The target is antitoxin HicB from Peptoniphilaceae: MKYLKHNGYIGDINFSEEDNLYYGKIQGIYAIVAYDGKNLEELKEDFKEAIKSYEEDFETEKAIKSFDDALVV

The starting antibody Fv, with its heavy chain (HC) and light chain (LC) each numbered sequentially: VH: EVQLVQSGAEVKKPGSSVKVSCKASGYTFRDHAISWVRQAPGQGLEWMGEIIPKYGRTYYAQKFQGRVTITADESTSTAYMELSSLRSEDTAVYYCARALRYVLFNLEYWGQGTLVTVSS VL: NFMLTQPHSVSESPGKTVTISCTRSSGDMNPNLVQWYQQRPGSAPTTVIYRGNKRPSGVPDRFSGSIDSSSNSASLTISGLKTEDEADYYCQSVDQSLNSLVFGGGTKLTVL

Every structure and outcome here is a computed prediction, and none is measured.

## Glutamate at HC 103

How does glutamate in place of HC Val103, in CDR-H3, alter the way the binder recognises the target? Predicted recognition worsens, so the starting design remains the parent, our best design so far.

Valine rests against target Phe58, whereas the glutamate candidate cannot be placed reliably on the target. A charged group is probably a poor partner for that nonpolar ring.

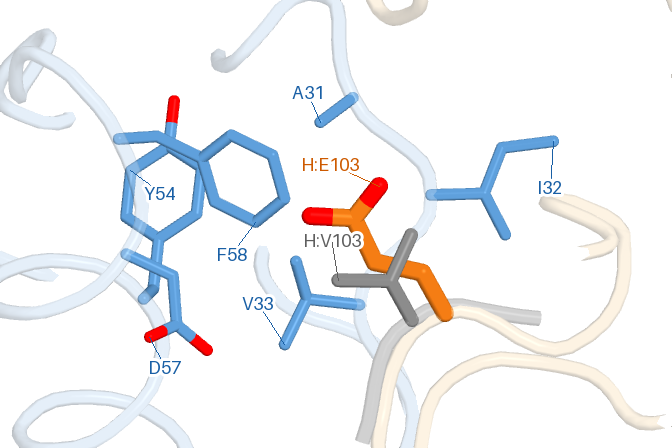
Glutamate (orange) in place of HC Val103 (gray), with target residues in blue, including Val33, Tyr54, Asp57 and Phe58. Dashes in these pictures mark polar contacts in a single prediction; the text counts only contacts that most of the models share.

## Aspartate at HC 104

Can you tell me whether aspartate in place of HC Leu104, the next residue in CDR-H3, improves or worsens binding? It worsens predicted binding, and we keep the parent.

Leucine makes a backbone-to-backbone hydrogen bond with target Ile32 and lies against Ile32 and Ala34 on a target strand. With aspartate, no dependable arrangement of the complex emerges. Pressing a carboxylate onto those nonpolar residues would presumably strip it of water without compensation.

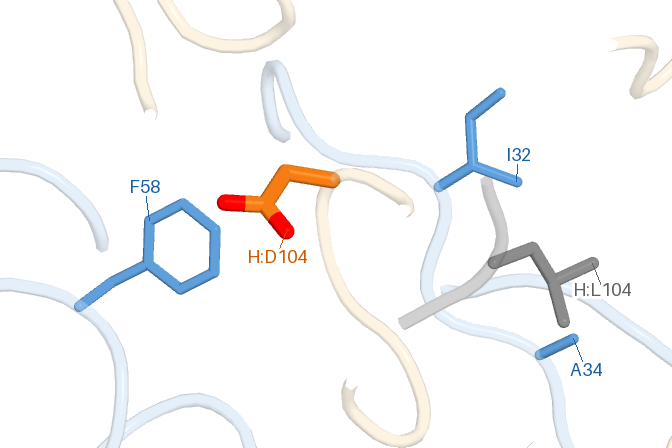
Aspartate in place of HC Leu104, laid onto the parent's pose beside target Ile32, Ala34 and Phe58.

## Leucine at HC 103

Does leucine in place of HC Val103 confer improved recognition of the target? No, modelled recognition worsens, and the parent stays.

Leucine is hydrophobic, like the valine that meets target Phe58, yet this candidate's position on the target is uncertain. Being nonpolar is apparently not enough. Leucine branches one carbon farther from the backbone, which may suit the site poorly.

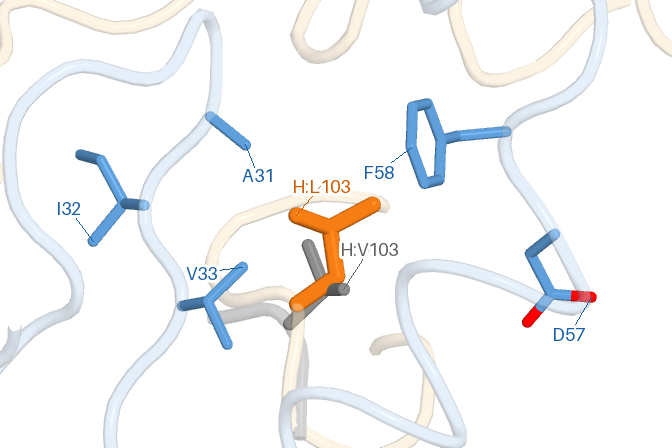
Leucine in place of HC Val103, near target Ile32, Val33, Asp57 and Phe58.

## Isoleucine at HC 103

What consequence does isoleucine in place of HC Val103 have for binding? Essentially none is predicted, so valine is retained.

Isoleucine keeps the contact with target Phe58 and also reaches Asp57, without evident benefit. Like valine, and unlike leucine or glutamate, it branches at the first side-chain carbon. This suggests that the position prefers a nonpolar, beta-branched residue.

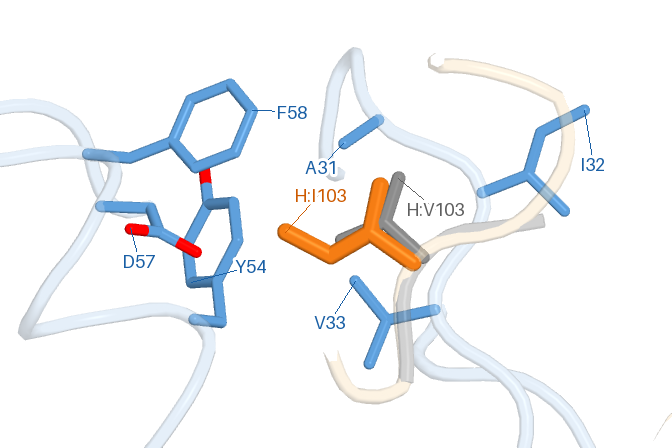
Isoleucine in place of HC Val103, near target Val33, Tyr54, Asp57 and Phe58.

## Serine at HC 104

How does serine in place of HC Leu104 alter recognition? It becomes far worse in the prediction, and the parent stands.

Where leucine covers target Ile32 and Ala34, the serine candidate yields no trustworthy complex to inspect. Serine is uncharged, so charge alone is unlikely to explain the aspartate result. Both substitutions remove hydrophobic bulk that this strand seems to need.

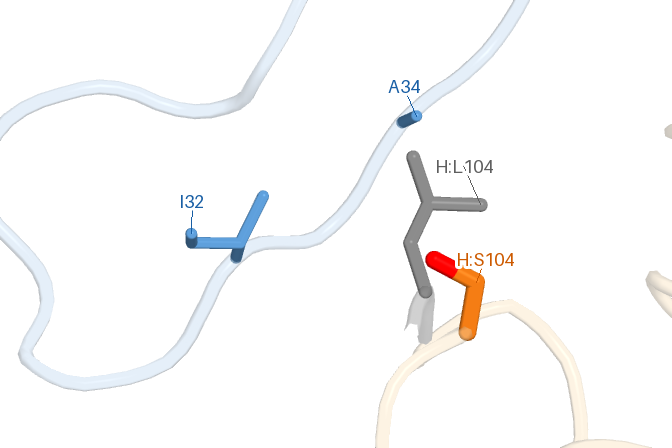
Serine in place of HC Leu104, beside target Ile32 and Ala34.

## Glutamate at LC 51

Would you say that glutamate in place of LC Arg51, in CDR-L2, improves or worsens binding? Neither; the computed effect looks neutral, and we leave the parent as it is.

Arginine hydrogen-bonds to the backbone of target Asp57 and leans on Phe58. Glutamate keeps the Phe58 contact but puts its negative charge near that of Asp57. Elsewhere, LC Gln96 gains a hydrogen bond to the backbone of target Tyr30, and HC Arg101 loses its backbone bond to target Ser53. That a charge reversal is tolerated suggests the arginine brings little net benefit.

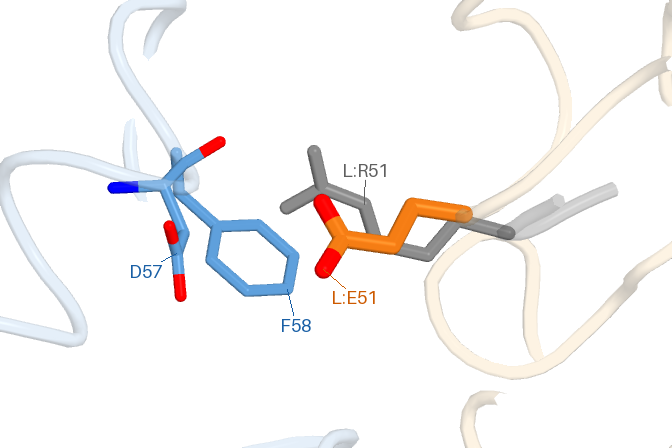
Glutamate in place of LC Arg51, beside target Asp57 and Phe58.

## Asparagine at HC 52

Does asparagine in place of HC Ile52, in CDR-H2, confer improved recognition? Yes, predicted recognition improves greatly, and this candidate becomes the parent.

Isoleucine only grazes target Ala34 and Asp36, and asparagine only grazes Asp36, so the direct contacts explain little. Around them, HC Arg57 now meets target Asp36, and HC Val103 reaches target Tyr54. HC Arg101 moves its salt bridge from target Glu49 to Asp46 and loses its backbone bond to Ser53, while HC Lys54 gives up its bridge to Asp46. A polar residue beside the acidic Asp36 may let the loops settle more favorably.

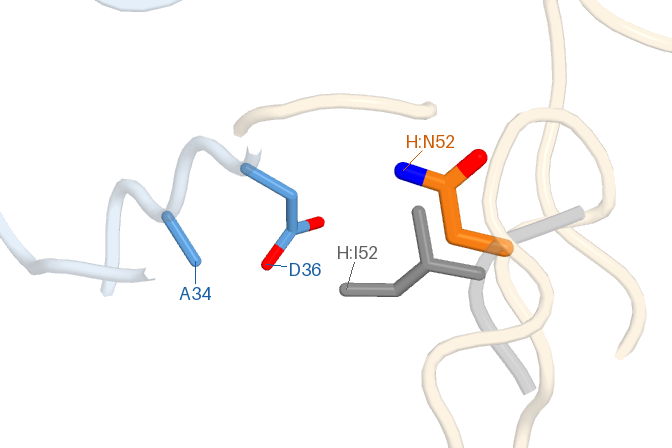
Asparagine in place of HC Ile52, near target Ala34 and Asp36.

## Serine at HC 55

What consequence does serine in place of HC Tyr55, also in CDR-H2, have for binding? Binding is expected to become much weaker, so tyrosine stays.

Tyrosine spreads across target Leu21, Asp36, Gly37 and Lys38 and hydrogen-bonds to Glu42. Serine reaches only Leu21 and Asp36. Both it and HC Asn52 form hydrogen bonds to target Asp36, but HC Arg57 loses its packing and salt bridge there, and LC Gln96 loses its bond to the backbone of target Tyr30. The new bonds apparently cannot make up for a broad aromatic surface.

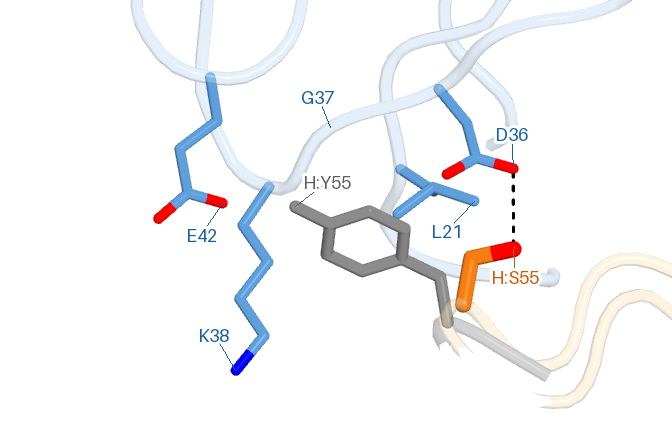
Serine in place of HC Tyr55, with target Leu21, Asp36, Gly37, Lys38 and Glu42.

## Glycine at LC 51

How does glycine in place of LC Arg51 change the way the binder recognises the target? Modelled recognition improves, and glycine joins HC Asn52 in the new parent.

Arginine lies against target Asp57 and Phe58 and bonds to the Asp57 backbone, while glycine scarcely brushes Phe58. LC Asn32 gains a hydrogen bond to target Tyr54, although HC Arg57 loses its packing and salt bridge with target Asp36. Given the neutral result for glutamate in an earlier parent, removing bulk may matter more here than changing charge.

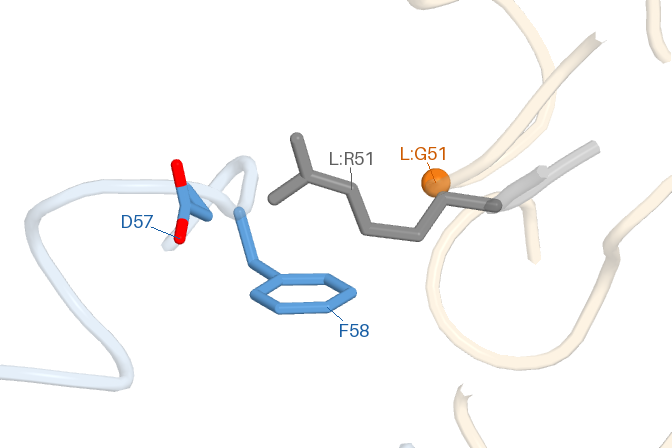
Glycine in place of LC Arg51, near target Asp57 and Phe58.

## Histidine at HC 108

Can you tell me whether histidine in place of HC Glu108, near the end of CDR-H3, improves or worsens binding? It worsens computed binding and is set aside.

Neither residue touches the target consistently, so the effect is presumably indirect. HC Tyr55 loses its contacts with target Gly37, Lys38 and Glu42. In exchange, HC Arg30 forms a salt bridge to target Asp36, and HC Lys54 touches Asp36 and bridges to Asp46. These gains seem not to repay the disturbance of the tyrosine.

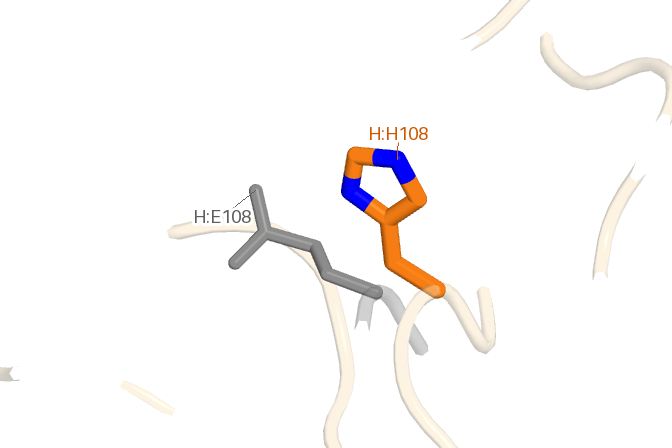
Histidine in place of HC Glu108, with no target residue near enough to be drawn.

## Valine at LC 99

Does valine in place of LC Asn99, in CDR-L3, give better recognition? No; predicted recognition is about the same, and the parent keeps asparagine.

Asparagine hydrogen-bonds to target Lys25, whereas valine makes only glancing contact with Lys25 and Ile32. The bond from LC Asn32 to target Tyr54 also disappears. Neither bond looks essential, perhaps because water can satisfy the same groups.

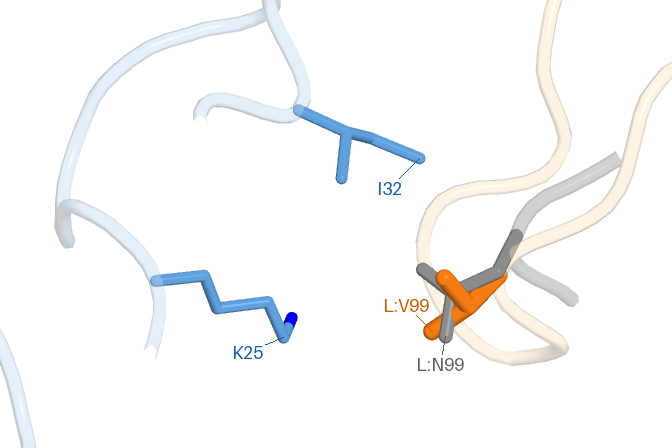
Valine in place of LC Asn99, near target Lys25 and Ile32.

## Lysine at HC 102

What does lysine in place of HC Tyr102, in CDR-H3, do to binding? Predicted binding becomes far weaker, and we keep the parent.

Tyrosine lies along a target helix at Asp46, Glu49, Ala50 and Ser53, hydrogen-bonds to Asp46, and pairs its backbone with that of Ala34. Lysine preserves the pairing and forms a salt bridge with Asp46, but its packing shrinks to Ala50 and Ser53. HC Lys54 also bridges to target Asp46, HC Arg101 leaves Asp46 for Glu49 and Ser53, and HC Val103 loses target Tyr54. Complementary charge appears a poor replacement for the ring's fit.

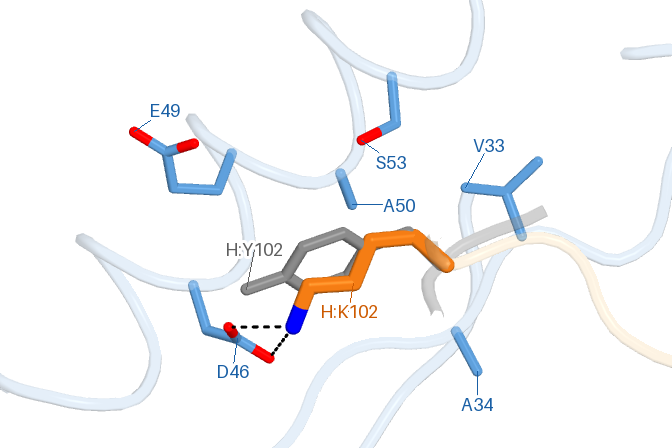
Lysine in place of HC Tyr102, with target Ala34, Asp46, Glu49, Ala50 and Ser53.

## Isoleucine at HC 104

How does isoleucine in place of HC Leu104 affect recognition? Computed recognition worsens sharply, so leucine stays.

Both residues make the backbone bond to target Ile32 and sit against Ile32 and Ala34, so these contacts do not explain the drop. Farther away, HC Lys54 replaces HC Arg101 in the salt bridge to target Asp46, and LC Gln96 stops resting on target Tyr30. With aspartate and serine in mind, we can infer that the site needs leucine's shape as well as its hydrophobicity.

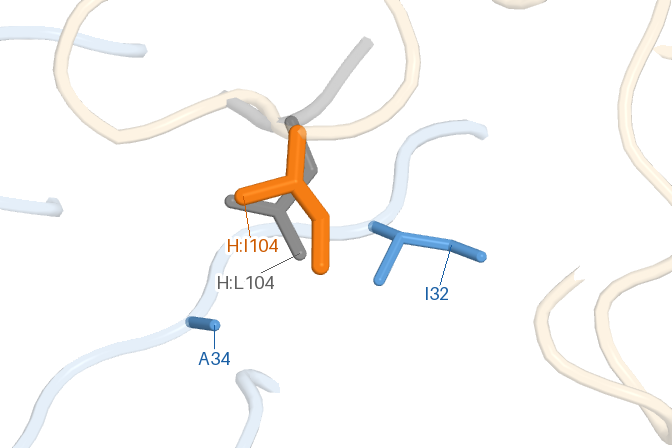
Isoleucine in place of HC Leu104, beside target Ile32 and Ala34.

## Threonine at LC 33

Do you expect threonine in place of LC Leu33, in CDR-L1, to improve or worsen binding? It improves predicted binding, and this candidate becomes the parent.

Both side chains lie against target Tyr30. LC Gln96 loses its hydrogen bond to the backbone of target Ile29 and its contact with Ile32, so the contacts offer no clear reason for the gain. A smaller, more polar residue may simply fit better beside Tyr30.

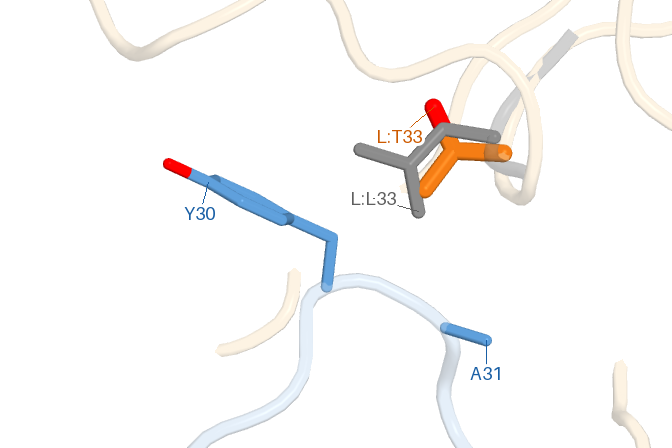
Threonine in place of LC Leu33, beside target Tyr30 and Ala31.

## Glutamine at LC 54

Does glutamine in place of LC Lys54, in CDR-L2, confer improved recognition? No, modelled recognition worsens, and lysine is retained.

Lysine rests against target Asp57 and forms a salt bridge with Glu59, while glutamine offers only a hydrogen bond to the Asp57 backbone. Across the interface, HC Val103 loses target Val33 and Tyr54, HC Arg101 shifts from target Asp46 to Glu49, and HC Lys54 bridges to target Asp36 and Asp46. A positive charge at LC 54 probably helps anchor the acidic stretch around target Glu59.

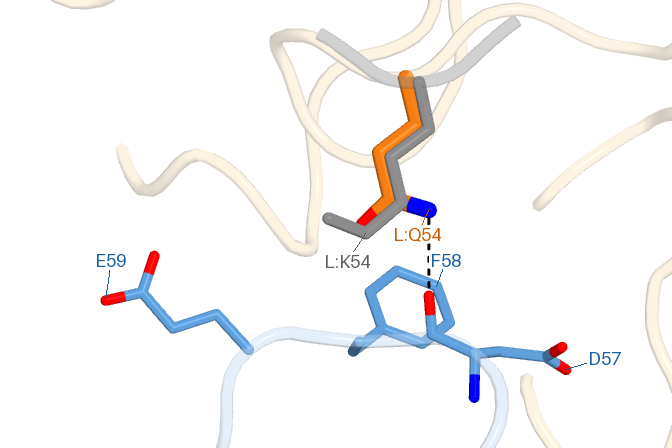
Glutamine in place of LC Lys54, near target Asp57, Phe58 and Glu59.

## What the target wants

The best design overall carries asparagine in place of HC Ile52, glycine in place of LC Arg51 and threonine in place of LC Leu33. Its interface is confidently modelled, and its predicted binding is far better than that of the starting design.

Its sequence is: VH: EVQLVQSGAEVKKPGSSVKVSCKASGYTFRDHAISWVRQAPGQGLEWMGEINPKYGRTYYAQKFQGRVTITADESTSTAYMELSSLRSEDTAVYYCARALRYVLFNLEYWGQGTLVTVSS VL: NFMLTQPHSVSESPGKTVTISCTRSSGDMNPNTVQWYQQRPGSAPTTVIYGGNKRPSGVPDRFSGSIDSSSNSASLTISGLKTEDEADYYCQSVDQSLNSLVFGGGTKLTVL

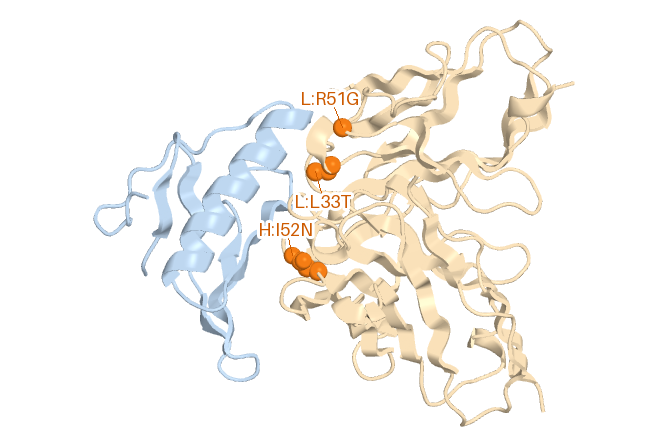
The whole final complex, with the target pale blue, the binder pale orange and the side chains that differ from the start as orange spheres.

The predictions favor an interface built around CDR-H3. They call for tyrosine at HC 102 along the target helix, valine or isoleucine at HC 103 against target Phe58, and leucine at HC 104 over target Ile32 and Ala34, with the loop's backbone bonded to that strand. In support, they favor tyrosine at HC 55 across target Leu21 and Asp36 to Lys38, lysine at LC 54 beside target Glu59, and glutamate at HC 108 despite its lack of steady contact. Smaller or more polar residues do better at three other positions: asparagine at HC 52, glycine at LC 51 and threonine at LC 33.

The predictions argue against placing charged or small polar residues on the hydrophobic patch, and against trading either tyrosine's ring for a hydrogen bond or salt bridge. They also warn against treating leucine and isoleucine as interchangeable, since HC 103 and HC 104 prefer opposite kinds of branching.